Engineer: The target is HxlR, a bacterial helix-turn-helix transcriptional activator, with this sequence: MECKEVDSRPFSYTMSLIDGKWKMHILFWLWRRDVLRYNELKRSLDGVTHKMLSNQLKELEQDRLIIRNEYPQIPPKVEYSLSEKGKSLMPVLHEICHWGKKHIDEEF
The starting design is an 88-residue minibinder: SDDDEDLTEEEKIFADAFVGYLYDNAPEYLEFFDDVMVKFVKGIAKKLAKLDDDEDEKMEKLMEKAAKAIVAYVETGDEKVLEKVLKQ
How does it sit?

Analyst: Every structure and outcome here is a computed prediction, untested by experiment. The binder's first helix lies across the target, with Ile13 against target Tyr38, Ser54, Leu57 and Lys58, while Glu10, Asp16 and Asp24 pair with target Lys51, Arg68 and Arg43. Binder Tyr23, Leu30 and Phe33 meet the target's Ile74–Pro76 loop. The binder's fourth helix and the residues leading into it gather around target Thr49, His50 and Lys51.

Engineer: Take E10D+F14H. Glu10 forms a salt bridge with target Lys51, and Phe14 rests on target His50, Lys51 and Ser54. What happens?

Analyst: The pair is predicted to be strongly deleterious, and no reliable pose emerges. Aspartate may be too short for the lysine, or histidine too polar to replace phenylalanine. The starting design remains the working design.

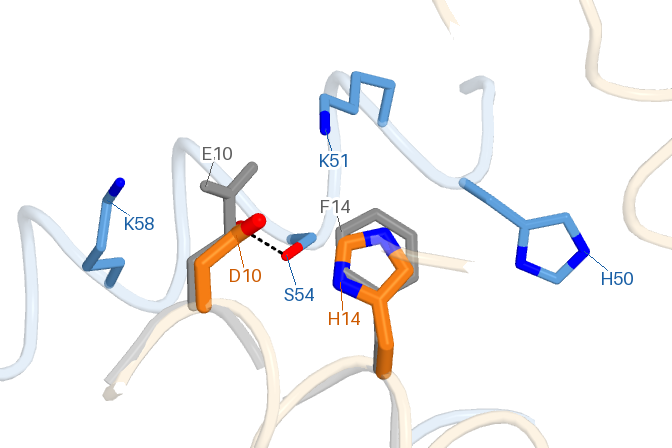
E10D+F14H near target His50, Lys51, Ser54 and Lys58, with old side chains gray, new ones orange and target residues blue. Throughout, dashed lines are the polar contacts of just the one model drawn; the text follows the consensus of the predictions, so the two can differ.

Engineer: What about E10F+L30Y? That changes the same glutamate, plus the leucine lying against target Pro75.

Analyst: It underperforms badly in silico, with no dependable placement. Phenylalanine cannot form the salt bridge, and tyrosine may crowd the proline, but their effects can't be separated.

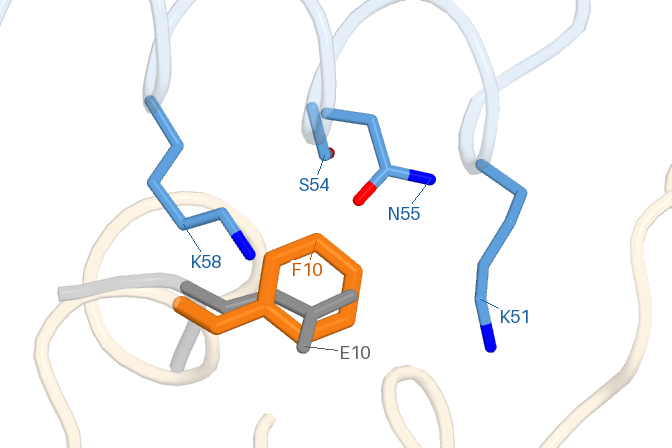
E10F beside target Lys51, Ser54, Asn55 and Lys58.

Engineer: In D6S+A17F, Asp6 has no lasting contact with the target, while Ala17 sits against target Tyr38.

Analyst: This variant is far inferior by the score, and its pose is uncertain. Since Ala17 is the one at the interface, I suspect a phenyl ring doesn't fit where its methyl group does.

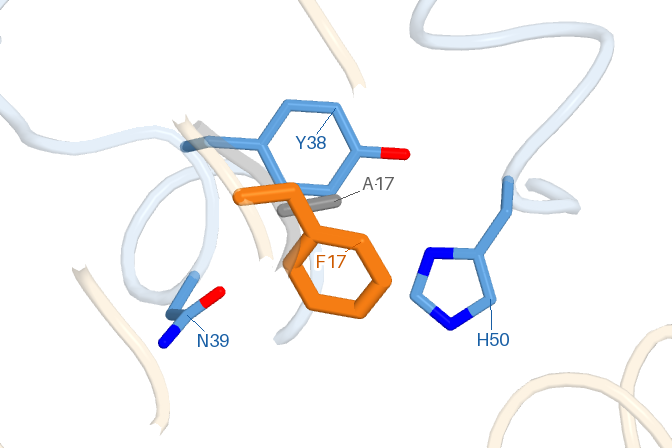
A17F with target Tyr38, Asn39 and His50.

Engineer: And Y23A+D24G? Tyr23 touches target Arg37 and Pro75. Asp24 hydrogen-bonds to target Asn39 and pairs with Arg43.

Analyst: That is expected to hurt greatly, and the binder has no well-defined position. Both side chains are stripped away, presumably costing packing and charge pairing together. Glycine may also loosen the helix.

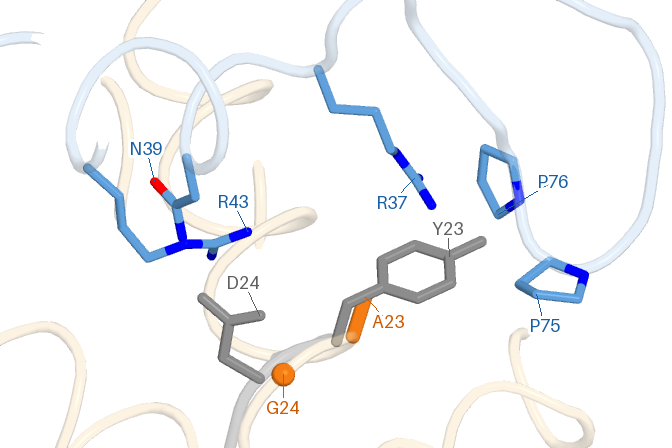
Y23A+D24G among target Arg37, Asn39, Arg43, Pro75 and Pro76.

Engineer: A17L+F33M changes the alanine against target Tyr38 and the phenylalanine on target Ile74 and Pro76. How does it fare?

Analyst: It is far inferior by the score, again without a trustworthy pose. Leucine could be too bulky beside Tyr38, though losing the ring at 33 may contribute.

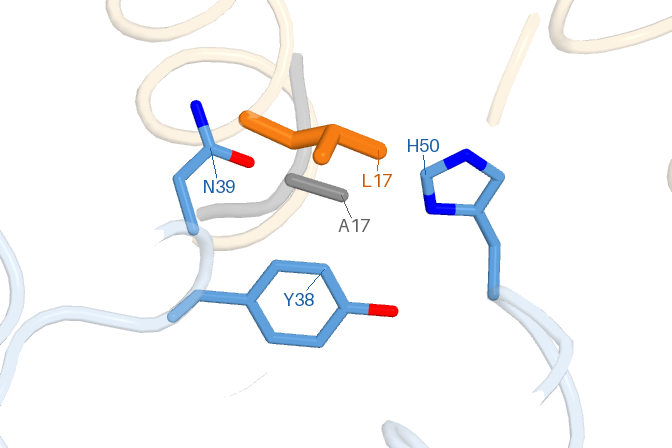
A17L next to target Tyr38, Asn39 and His50.

Engineer: Suppose the pair is F33M+D53A. Besides Phe33's loop contacts, that involves Asp53, which hydrogen-bonds to target Thr49 and leans on Lys51.

Analyst: It underperforms in silico, so the working design is unchanged. Met33 keeps target Pro76 but loses Ile74, and Ala53 keeps Lys51 but gives up the hydrogen bond. Either loss could matter. Because F33M appears here with a smaller penalty, Leu17 looks like the larger problem in the previous variant.

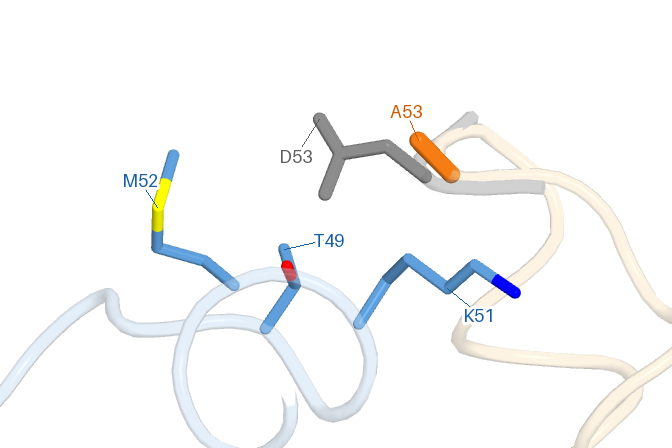
D53A near target Thr49, Lys51 and Met52.

Engineer: What does F14L do alone, replacing the ring that lies on target His50, Lys51 and Ser54?

Analyst: It is predicted to be beneficial and enters the working design. Leu14 touches only target Ser54, so the contacts don't explain the gain. Perhaps a smaller, helix-friendly hydrophobic side chain lets its neighbors settle more comfortably.

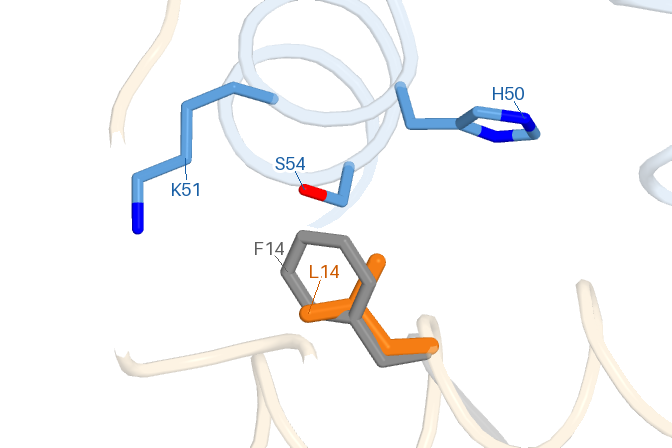
F14L alongside target His50, Lys51 and Ser54.

Engineer: Now A17R+L51E. Ala17 meets target Tyr38, and the backbone of the binder's Leu51 hydrogen-bonds to the target's Lys51.

Analyst: Against the Leu14 design, this is expected to hurt severely, and no convincing pose is found. Glutamate could in principle keep a backbone bond. Arginine brings bulk and positive charge to an already basic surface, making it the likelier cause.

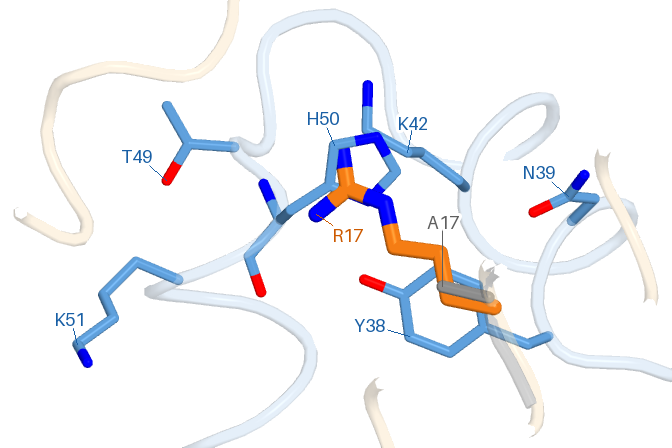
A17R, laid onto the earlier design's pose, with target Tyr38, Asn39, Lys42, Thr49, His50 and Lys51.

Engineer: How about A15M+G20D? Ala15 makes no consistent target contact, and Gly20 has a backbone hydrogen bond to target Asn39.

Analyst: The pair outperforms the working design in silico, and both substitutions carry forward. Asp20 forms a salt bridge with target Arg37, hydrogen-bonds to the Asn39 backbone and packs against both residues. Binder Val19 also gains contact with target Pro75, and Tyr23 with Lys77. Met15 stays off the target. A carboxylate beside an arginine is the natural explanation, though Met15 could help by stabilizing the helix.

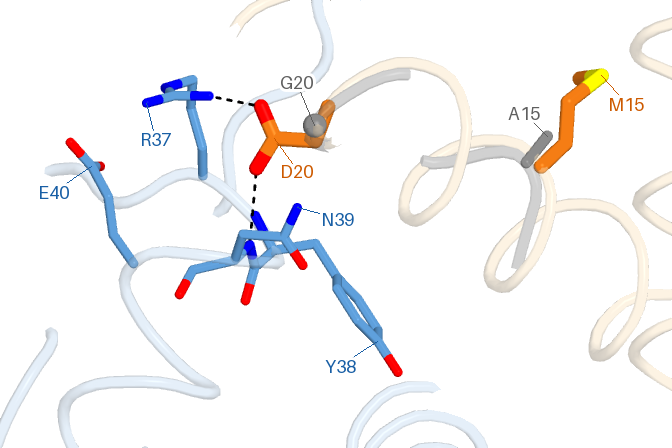
G20D+A15M, shown with target Arg37, Tyr38, Asn39 and Glu40.

Engineer: A17M+E83D combines the position against target Tyr38 with a fifth-helix glutamate that has no regular target contact.

Analyst: It is predicted to be highly deleterious. Met17 reaches target His50 as well as Tyr38, binder Asp56 packs on His50, and Tyr23 gains a hydrogen bond to target Gln73. Asp83 still makes no contact. However, binder Glu60 loses a salt bridge to target Lys42 that the working design has. Methionine may be disturbing the fit around His50, and the added contacts don't compensate.

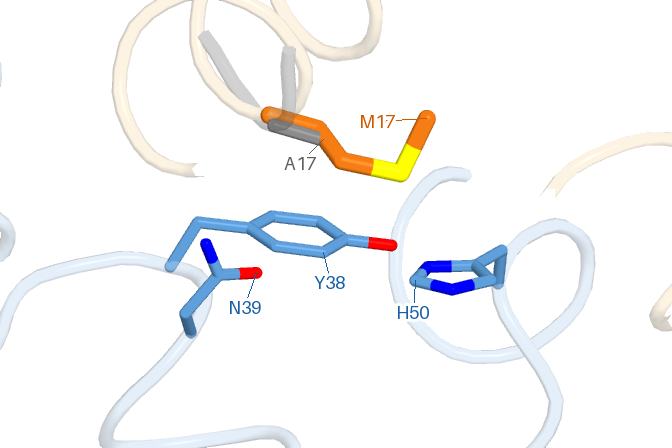
A17M with target Tyr38, Asn39 and His50.

Engineer: Consider E60T+M63H. Glu60 pairs with target Lys42 and hydrogen-bonds to His50, and both it and Met63 pack against that histidine.

Analyst: The variant underperforms by a wide margin in silico, and its placement is unresolved. Threonine lacks glutamate's reach and charge, and histidine is more polar and rigid than methionine. Together they probably undo the cradle around target His50.

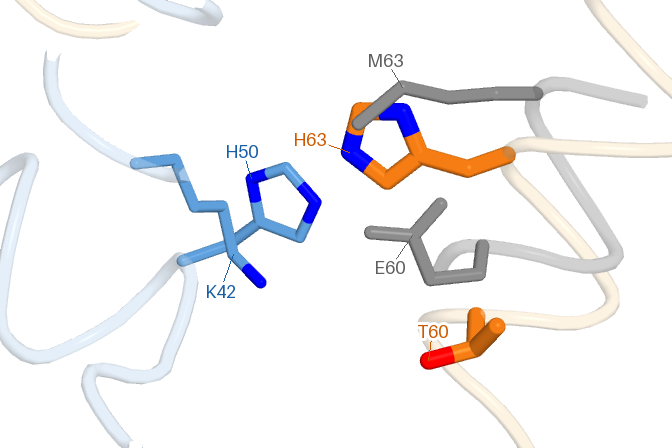
E60T+M63H, laid onto the earlier design's pose, by target Lys42 and His50.

Engineer: And L14Y+E60D? Leu14 touches target Ser54, and Glu60 has those contacts with target Lys42 and His50.

Analyst: That is inferior by the score. Tyr14 packs on target His50 and Ser54 and hydrogen-bonds to the serine. Asp60 keeps its hydrogen bond to His50 but loses the packing and the Lys42 salt bridge. The shorter acid seems to fall short, and a ring at 14 may give back what leucine gained.

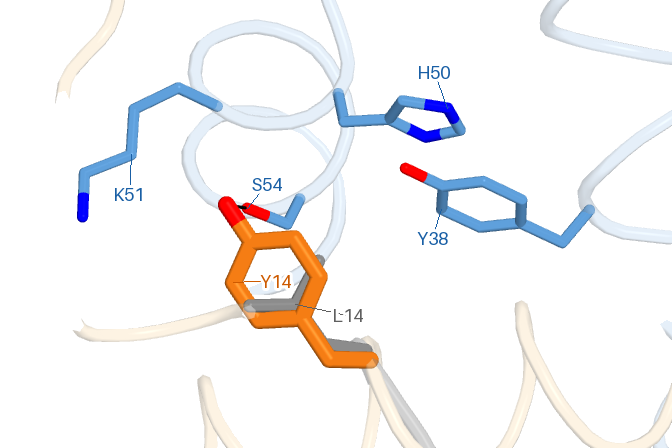
L14Y among target Tyr38, His50, Lys51 and Ser54.

Engineer: In A17E+A49V, one alanine faces target Tyr38 and the other bonds through its backbone to target Lys51. What is the result?

Analyst: It is expected to hurt a great deal, with no credible pose. Glutamate matches the surface's overall positive charge, yet this variant fares poorly like those with other large residues at 17, which points to limited room. Branched valine might also strain the third helix.

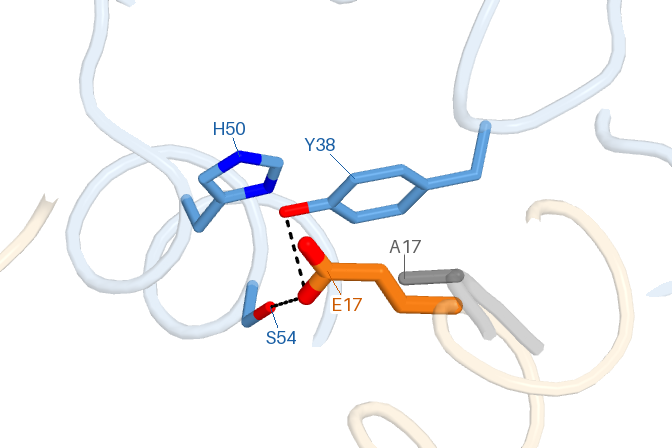
A17E near target Tyr38, His50 and Ser54.

Engineer: D52Q+D53Y alters a binder loop. Asp52 only grazes target Lys51, while Asp53 packs on it and hydrogen-bonds to target Thr49.

Analyst: The change is predicted to be deleterious. Gln52 remains marginal, and Tyr53 lies against target Lys51 and Met52 without the Thr49 bond. As with Ala53, losing that bond may be the cost, as may removing negative charge near a lysine.

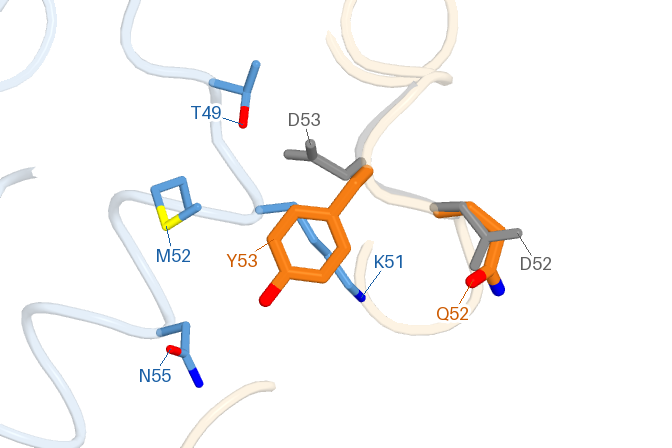
D52Q+D53Y beside target Thr49, Lys51, Met52 and Asn55.

Engineer: What about E10A+Y23F? Glu10 pairs with target Lys51. Tyr23 now packs on target Pro75 and Lys77 and hydrogen-bonds to the proline's backbone.

Analyst: It underperforms the working design in silico. Ala10 has no stable contact, and Phe23 preserves the packing but lacks the hydroxyl for the hydrogen bond. Each removes a polar interaction, so either could be responsible.

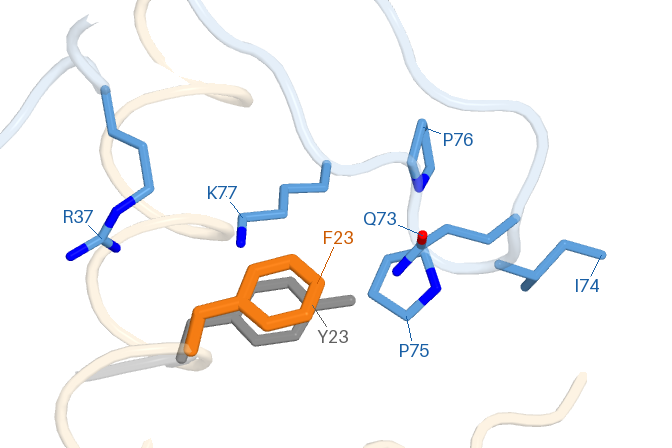
Y23F with target Arg37, Gln73, Ile74, Pro75, Pro76 and Lys77.

Engineer: Then there is K12Q+D24E. In the working design, Lys12 has no persistent target contact, and Asp24 forms salt bridges with target Arg37 and Arg43.

Analyst: This variant is superior by the score and becomes the working design. Gln12 packs against target Arg68, while Glu24 keeps both salt bridges and adds packing on Arg37. Removing a positive charge near Arg68 may ease repulsion, and glutamate offers more reach and suits a helix better than aspartate. The credit can't be divided.

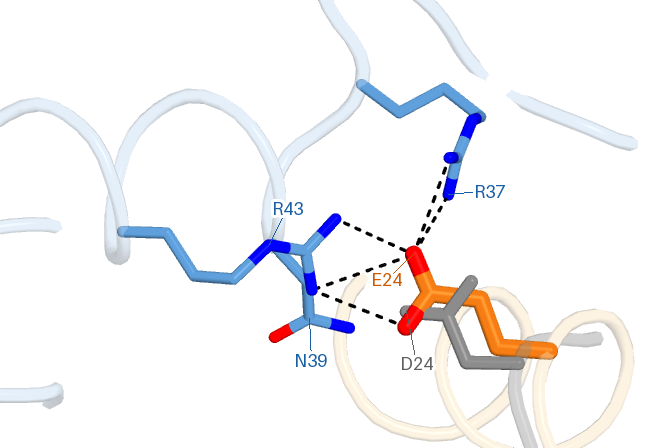
D24E with target Arg37, Asn39 and Arg43.

Engineer: How does L14K+E60Y compare? Leu14 rests on target Ser54, and Glu60 links target Lys42 and His50.

Analyst: It is predicted to be strongly deleterious, leaving the pose in doubt. Lys14 would put positive charge near target Lys51, and Tyr60 cannot make the salt bridge. Both plausibly work against this basic surface, and neither is kept.

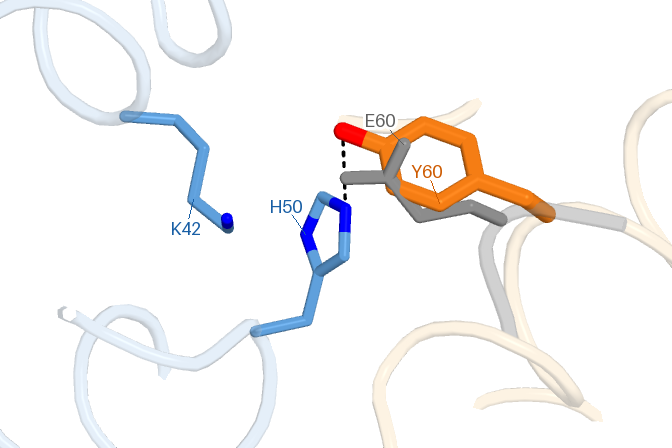
E60Y near target Lys42 and His50.

Engineer: Which design comes out best overall?

Analyst: The one carrying K12Q+F14L+A15M+G20D+D24E, which is far superior to the start by the score and has a confidently predicted interface. Its sequence is: SDDDEDLTEEEQILMDAFVDYLYENAPEYLEFFDDVMVKFVKGIAKKLAKLDDDEDEKMEKLMEKAAKAIVAYVETGDEKVLEKVLKQ

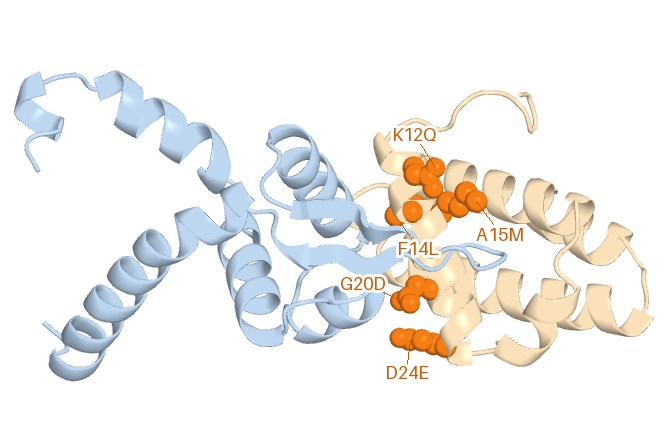
The final complex, with the target pale blue, the binder pale orange and side chains that differ from the start as orange spheres.

Engineer: So what does this target want from a binder?

Analyst: The predictions favor a compact nonpolar center surrounded by acids. On the binder's first helix, Ile13 fills the patch around target Tyr38 and Leu57, although it is never varied. Position 14 does best with leucine, and position 17 with alanine: every larger residue there, always paired with another substitution, fares far worse.

Around that center, they favor Glu10 for target Lys51, Asp20 and Glu24 for Arg37 and Arg43, and the unvaried Asp16 for Arg68, with neutral Gln12 nearby. Binder Asp53 supplies a hydrogen bond to target Thr49, and Glu60 has the length to join Lys42 and His50, with Met63 packing alongside. The target's proline-rich loop appears to suit Leu30, Phe33 and Tyr23 with its hydroxyl.

Most of these preferences are inferred from paired substitutions. They argue against bulk at 17, added positive charge at the interface, shortening or removing the acids at 10 and 60, and trading a well-placed polar bond for extra packing.